User: Which surface of TusD, a sulfurtransferase complex subunit from Colwelliaceae, does this nanobody cover?

Target sequence: MSVYTLVVTTPPHQNNTATALEFAQATLAAGHTINGIFFYRDGVLNASKLTAMPSDELQAISAFVKLNEDHQVPLHLCITAGEKRGLTDDQQTMNIHSAFTVSGLGEMVELSTNADKVIQL

Starting nanobody: QVQLQESGGGLVQAGGSLRLSCAASGNDEGFLGMGWYRQAPGKEREFVASITLFGRTDYADSVKGRFTISRDNAKNTVYLQMNSLKPEDTAVYYCAVSLPMDIRSESAVDYWGQGTQVTVSS

This is the structural model for those sequences.
């Protein structure tokens, strides 16, 4: 059993995001733990309440939310990368899905320190 | 465009120390992987050390315990503290940066510095 931290840098519509979800699901199925998924660069777009994916495409945002709800996997959104992309936790805008926690680089350093493996997908 | 400014090389006696710096500009979200390679005359370029945006480090066996890599994310700058230098550490040292975290393979490096000469006299 190993502790994993995952880093997602791709938006919901890219193939690497699907790969990251498959890896996360397989890791949990193998009896490992994921102490958090850190969303950076374009990966922060996976947290947007405003994204609408066609119903015949991967529903990546719902899939990440399900990992959080079913397996208690923390979802960390990098605040500065989010702000550059129009995501904010400001009460007037509120366009970040509630399953995501707004975080800084310090939180990612702590996750990485406590993990056996840090995987970027 | 991405620019890498290396500094800190020079001539030092065996047993001495040097600190290399590499400041990266032109990528406003920084590089997930930063580190150093080196190339001695007549040899292939080899991995020295790397550090991720998140603080995880990796070292070539030949430098473990003598070299320490660190980074200042606010300045997009990576440092290599080189202690207990040996003549076999003589090489051109190249700053290496990548958008992904892993730079252990040369093919994973996205941008290279111009190189800074380190010469260790016996």
């Amino acid at each position: 059993m190993s502790v994993y931290t995952l880093v997602v840098t791709t938006p919901p519509h890219q193939n690497n995001t699907a790969t990251a979800l498959e890896f996360a699901q397989a890791t949990l199925a193998a009896g490992h733990t994921i102490n958090g998924i850190f969303f950076y660069r374009d990966g922060v777009l996976n947290a947007s309440k405003l994204t609408a994916m066609p119903s015949d495409e991967l529903q990546a945002i719902s899939a990440f939310v399900k990992l959080n709800e079913d397996h208690q996997v923390p979802l960390h959104l990098c605040i500065t990368a989010g702000e550059k992309r129009g995501l904010t936790d400001d009460q007037q805008t509120m366009n970040i899905h509630s399953a995501f926690t707004v975080s800084g680089l310090g939180e990612m350093v702590e996750l990485s320190t406590n993990a056996d493996k840090v995987i970027q997908l | 465009q991405v620019q890498l400014q290396e500094s800190g090389g020079g001539l030092v006696q065996a047993g001495g120390s040097l600190r290399l710096s590499c400041a990266a500009s032109g990528n406003d979200e920084g590089f997930l992987g930063m580190g150093w390679y080196r190339q001695a005359p007549g040899k292939e370029r080899e991995f020295v050390a790397s550090i991720t945006l998140f603080g995880r480090t990796d070292y070539a066996d030949s430098v473990k315990g003598r070299f320490t890599i660190s980074r200042d994310n606010a300045k997009n700058t990576v440092y290599l503290q080189m202690n207990s230098l040996k003549p076999e550490d003589t090489a051109v040292y190249y700053c290496a940066v990548s958008l992904p975290m892993d730079i252990r393979s040369e093919s994973a490096v996205d941008y290279w510095g111009q190189g800074t000469q380190v010469t260790v006299s016996s």

Advisor: The site takes in the target's strand residues V7, F38, Y40, V118 and I119, helix residues A81, K84, R85, L105, M108, V109 and S112, and loop residues T9, R41, A115, D116 and Q120. Numbering runs sequentially along each chain, with no antibody scheme. Every structure here is computed, and every verdict on binding comes from a predicted score for the interface, with nothing measured. Each variant is compared with the reference, the best design so far.

User: What does the mutation F54→L in the binder's CDR2 do?

Advisor: It gives a poorer predicted binder. Neither the start nor this variant can be placed reliably on the target, so there are no contacts to explain the drop. The start remains the reference.

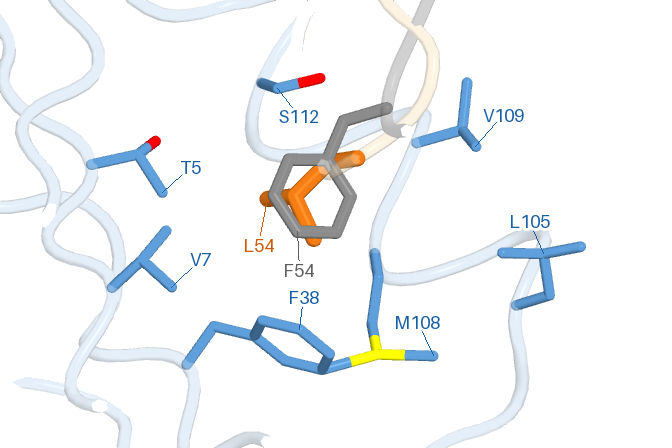
F54→L near target V7, F38, L105 and M108, with the old side chain gray, the new one orange and target residues blue. In every panel, a dashed line is a polar contact in that particular model; the text counts only contacts that most of the models share.

User: And G30→P in CDR1?

Advisor: This variant is superior by the score and becomes the reference. The nanobody now has a well-defined pose, with the backbone of P30 hydrogen-bonded to target Y40 and R41. Glycine is very flexible, so replacing it may help the loop hold a shape that fits.

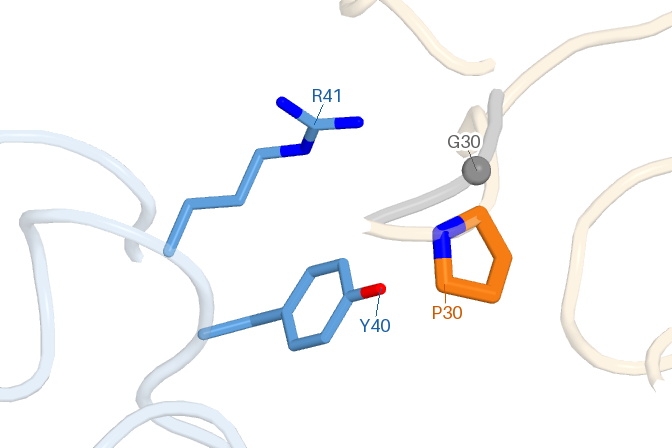
G30→P with target Y40 and R41.

User: How does R56→W in CDR2 fare?

Advisor: It is a far poorer predicted binder. In the reference, R56 hydrogen-bonds to the backbone of target S112 and lies against V118. With tryptophan the pose becomes uncertain, perhaps because a broad, rigid ring cannot fit where a flexible chain does.

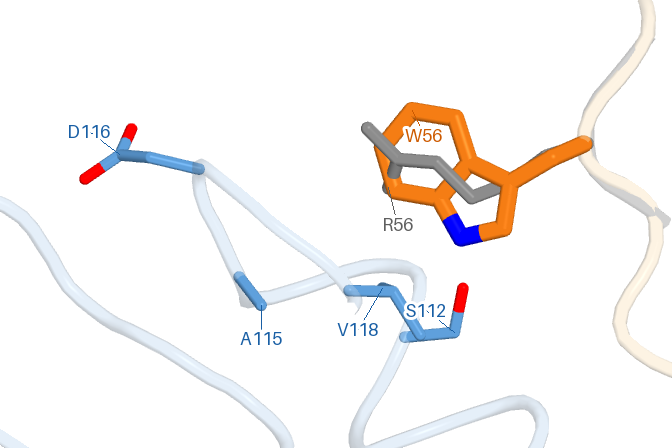
R56→W overlaid on the reference pose, with target S112, A115, D116 and V118.

User: What about R56→F?

Advisor: By the score, it too is far inferior. No dependable pose replaces the arginine's contacts with target S112 and V118. Either aromatic shape or the missing hydrogen bond could be responsible, and these variants cannot separate the two. R56 stays.

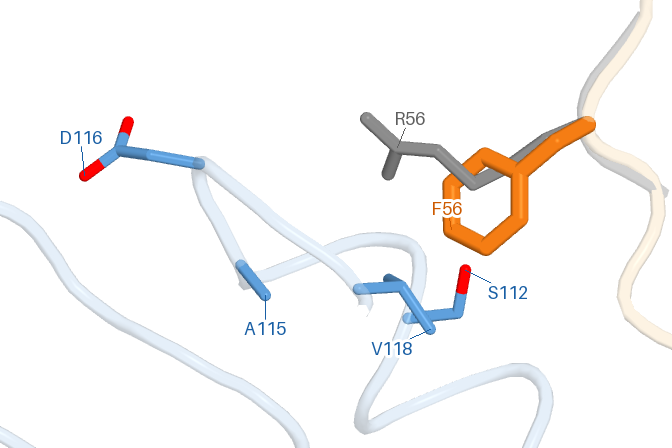
R56→F overlaid on the reference pose, with target S112, A115, D116 and V118.

User: Back in CDR1, what comes of P30→W?

Advisor: The score is about level, so P30 is kept. Tryptophan preserves the backbone bonds to target Y40 and R41 and also reaches L105. Binder D28 and E29 gain salt bridges to K84 and R41 respectively, but E29 loses its backbone bond to R41, binder L32 leaves T9, and binder L53 leaves Y40. These changes may cancel, and the proline ring itself appears not to be essential.

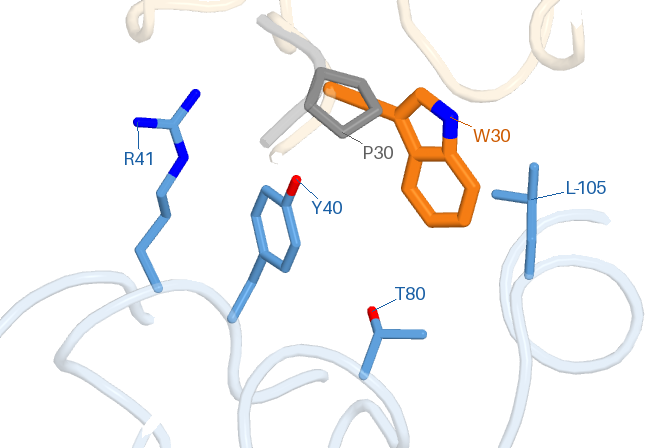
P30→W with target Y40, R41 and L105.

User: What happens with P100→L in CDR3?

Advisor: A better predicted binder results, and it is the new reference. Leucine, like the proline, only grazes target Q120. The differences lie in CDR1, where E29 gains a salt bridge to target R41 while E29 and P30 lose their backbone bonds to it. The benefit may therefore be indirect, through a small shift in how the nanobody sits.

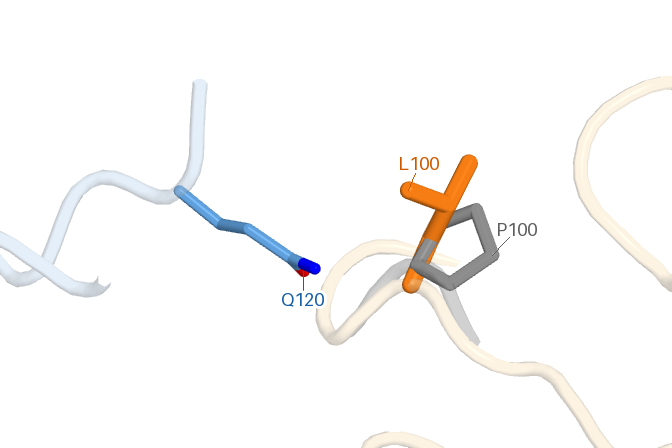
P100→L with target Q120.

User: And L53→F in CDR2?

Advisor: That variant is far inferior by the score. L53 nestles against target Y40 and L105, whereas the phenylalanine version has no trustworthy placement. Both side chains are hydrophobic, so the likely trouble is the ring's size and shape.

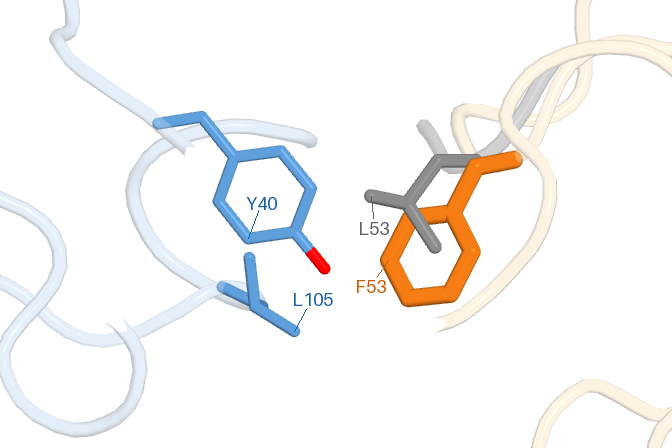
L53→F with target Y40 and L105.

User: What does reversing a CDR1 charge with E29→K do?

Advisor: It makes a much poorer predicted binder. E29 forms salt bridges with target R41 and R85 and rests against R41 and K84. Lysine would bring a positive charge into this already positive patch, which plausibly explains why the model no longer settles on a pose.

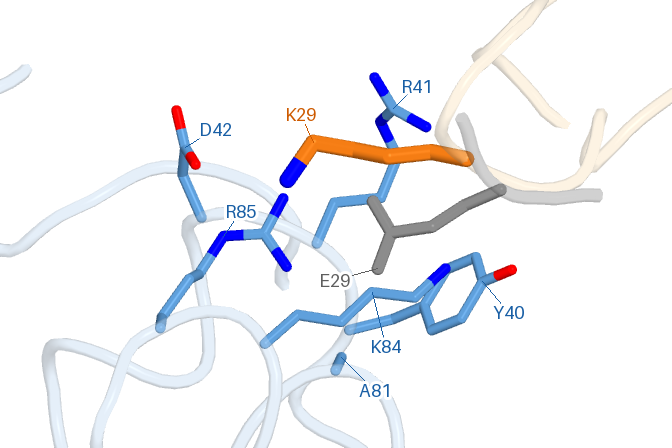
E29→K overlaid on the reference pose, with target R41, K84 and R85.

User: How about L32→W, also in CDR1?

Advisor: The score rates it far inferior. L32 sits against target T9 and Y40, and with tryptophan the docking becomes unreliable. As at position 53, a space that suits leucine seems too tight for a large ring.

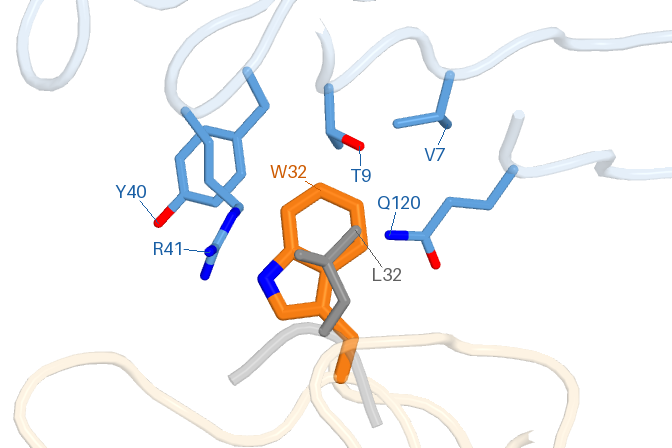
L32→W with target T9 and Y40.

User: What is the effect of F54→Y?

Advisor: The variant is a far poorer predicted binder. In the reference, F54 lies in a hydrophobic pocket formed by target V7, F38, L105 and M108, but the tyrosine variant has no clear pose. Its added hydroxyl probably finds neither room nor a polar partner there.

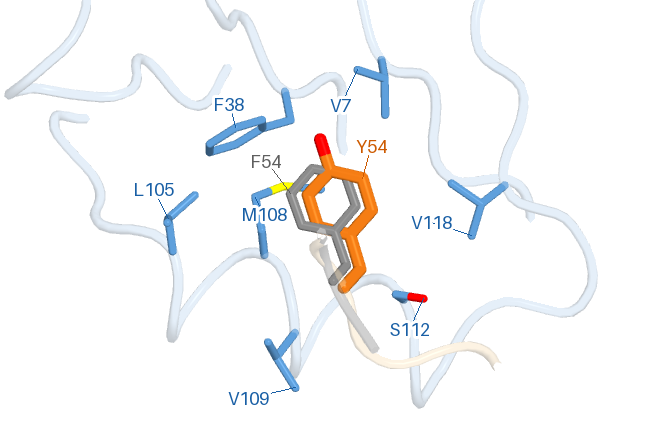
F54→Y with target V7, F38, L105 and M108.

User: And R56→L?

Advisor: The two are roughly tied by the score, and the reference is unchanged. R56 at this stage hydrogen-bonds to the backbone of target S112, A115 and D116 and touches V118. Leucine gives up those bonds but fits against S112 and V118. This suggests that the bonds are replaceable, and that the aromatic mutations here suffer mainly from their shape.

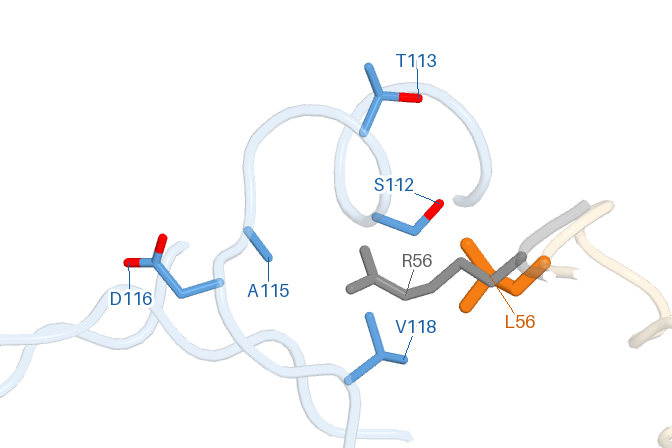
R56→L with target S112, A115, D116 and V118.

User: What does L99→Y in CDR3 bring?

Advisor: It is superior by the score and takes over as the reference. Like leucine, tyrosine leans on target R41 and makes a backbone hydrogen bond to Q120. Elsewhere, binder E29 loses contact with K84, L32 with T9, and R56 with the D116 backbone. An aromatic face may suit arginine's flat charged group, though the contacts alone do not explain the gain.

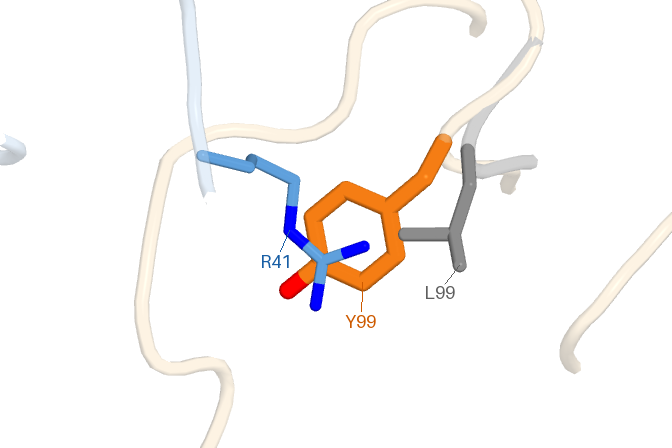
L99→Y with target R41.

User: How does D28→L in CDR1 compare?

Advisor: It is a poorer predicted binder, so D28 stays. The backbone hydrogen bond to target K84 survives, and leucine adds a side-chain contact with that lysine. Losing a negative charge beside a basic patch may cost more than this contact returns.

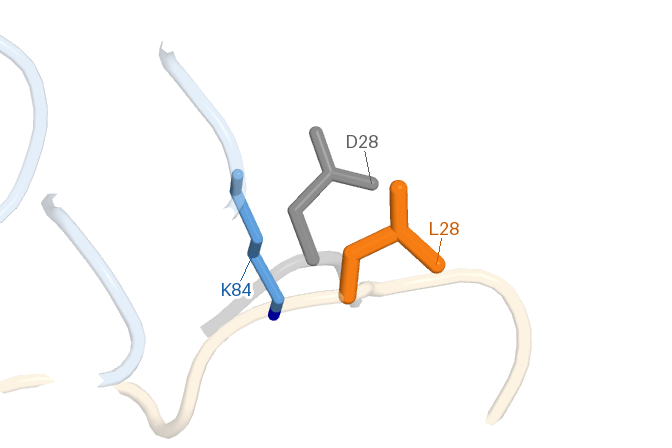
D28→L with target K84.

User: And E29→W next door?

Advisor: That one is inferior by the score, by a wide margin. Glutamate lies against target Y40 and R41 and pairs with the charges of R41 and R85. Tryptophan cannot form those salt bridges, and its variant has no convincing pose. Taken with the lysine result, this points to a need for negative charge here.

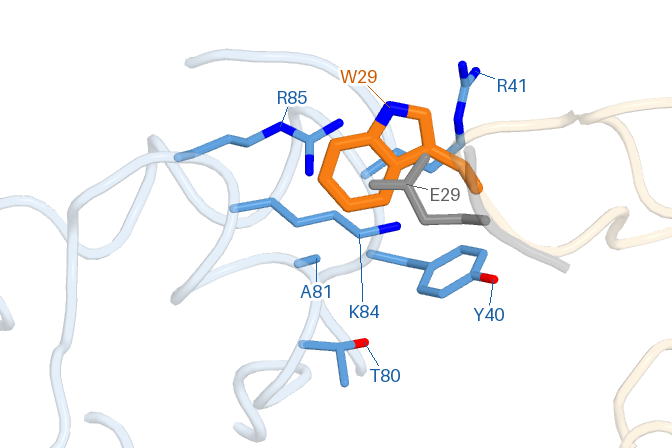
E29→W overlaid on the reference pose, with target Y40, R41 and R85.

User: What about L100→M in CDR3?

Advisor: Methionine yields a better predicted binder, which becomes the reference. Where leucine merely brushes target Q120, methionine settles against it. Its longer, unbranched chain probably reaches that surface more easily.

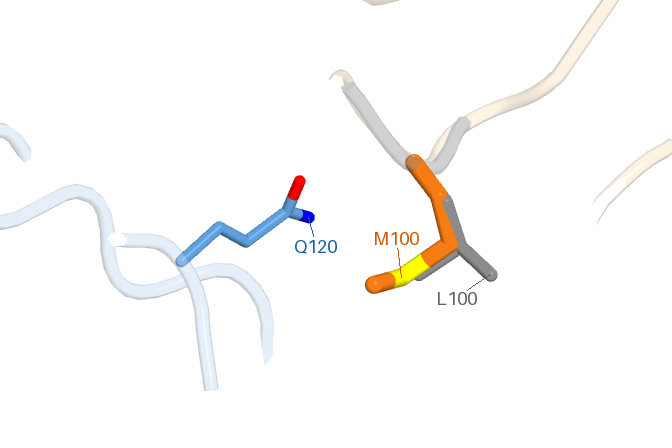
L100→M with target Q120.

User: And its neighbor, M101→S?

Advisor: By the score, this variant is far inferior. M101 lies across target V7, V118 and Q120, with a backbone hydrogen bond to Q120. Serine keeps that bond and adds another to Q120, while binder F54 picks up V109, but the methionine's packing is gone. A polar bond seems a weak substitute for covering those valines.

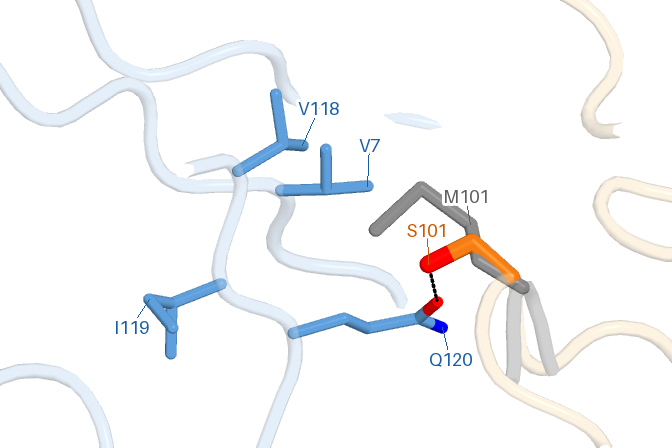
M101→S with target V7, V118 and Q120.

User: What does F54→H do?

Advisor: It produces a much poorer predicted binder. Histidine leaves the pocket of target V7, F38, L105 and M108 and meets V109, S112 and V118 instead. Binder P30 gains contact with L105 and L53 with M108, but L53 loses Y40, and R56 loses its bonds to the S112 and A115 backbone. The smaller, polar ring appears ill suited to so greasy a pocket.

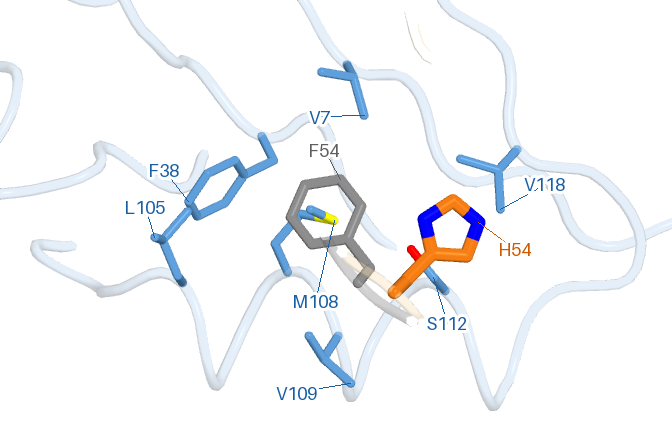
F54→H with target V7, F38, L105, M108, V109, S112 and V118.

User: And F54→W?

Advisor: It is inferior by the score, though less severely than histidine. Tryptophan keeps target M108 but trades V7, F38 and L105 for V109, S112 and V118. Binder R56 also loses contact with V118, and M101 with V7. The ring is probably too large to seat as phenylalanine does, so F54 stays.

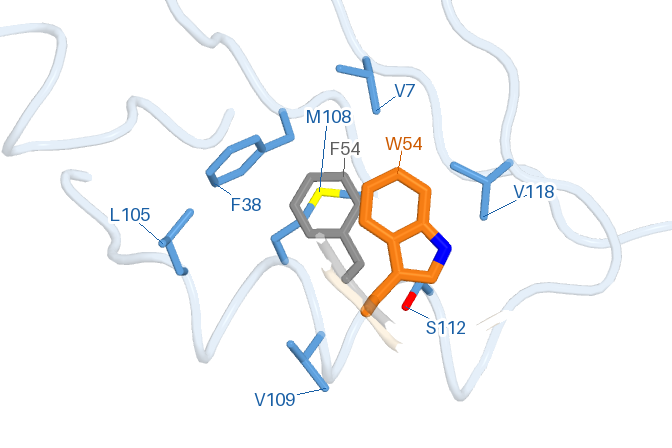
F54→W with target V7, F38, L105, M108, V109, S112 and V118.

User: Which design comes out best overall?

Advisor: The one carrying G30→P, L99→Y and P100→M, the last reached by way of leucine. It is a far better predicted binder than the start, and its interface is modelled with confidence.

Its sequence: QVQLQESGGGLVQAGGSLRLSCAASGNDEPFLGMGWYRQAPGKEREFVASITLFGRTDYADSVKGRFTISRDNAKNTVYLQMNSLKPEDTAVYYCAVSYMMDIRSESAVDYWGQGTQVTVSS

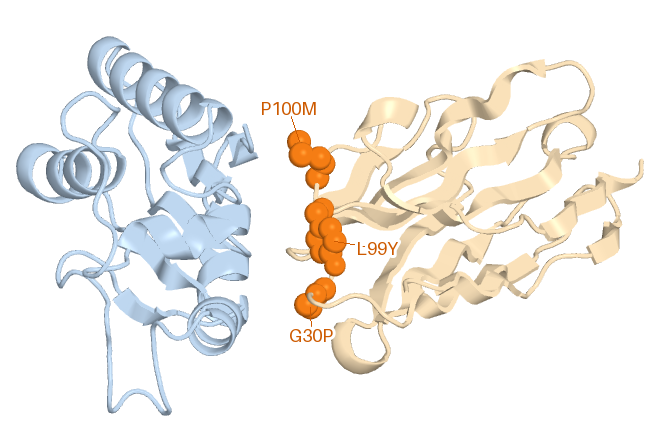
The whole final complex, with the target pale blue, the binder pale orange and side chains that differ from the start as orange spheres.

User: So what does this target want from a binder?

Advisor: The predictions favor acidic residues facing its basic patch, with binder E29 pairing with target R41 and R85, and D28 beside K84. They favor proline over glycine at binder position 30, whose backbone bonds to target Y40, though tryptophan does about as well.

In the hydrophobic part of the site, they favor a close fit: binder F54 in the pocket of target V7, F38, L105 and M108, binder L53 against Y40 and L105, and binder L32 against Y40. Binder position 56, beside target S112 and V118, accepts arginine or leucine. In CDR3, the preferred set is Y99 against target R41, M100 against Q120, and M101 over V7 and V118, with the backbones of Y99 and M101 bonding to Q120.

The changes to avoid, by these predictions, are removing the negative charge at binder position 28 or 29, putting aromatic rings at 32, 53 or 56, shrinking 101 to a small polar residue, and exchanging F54 for a smaller, larger or more polar side chain.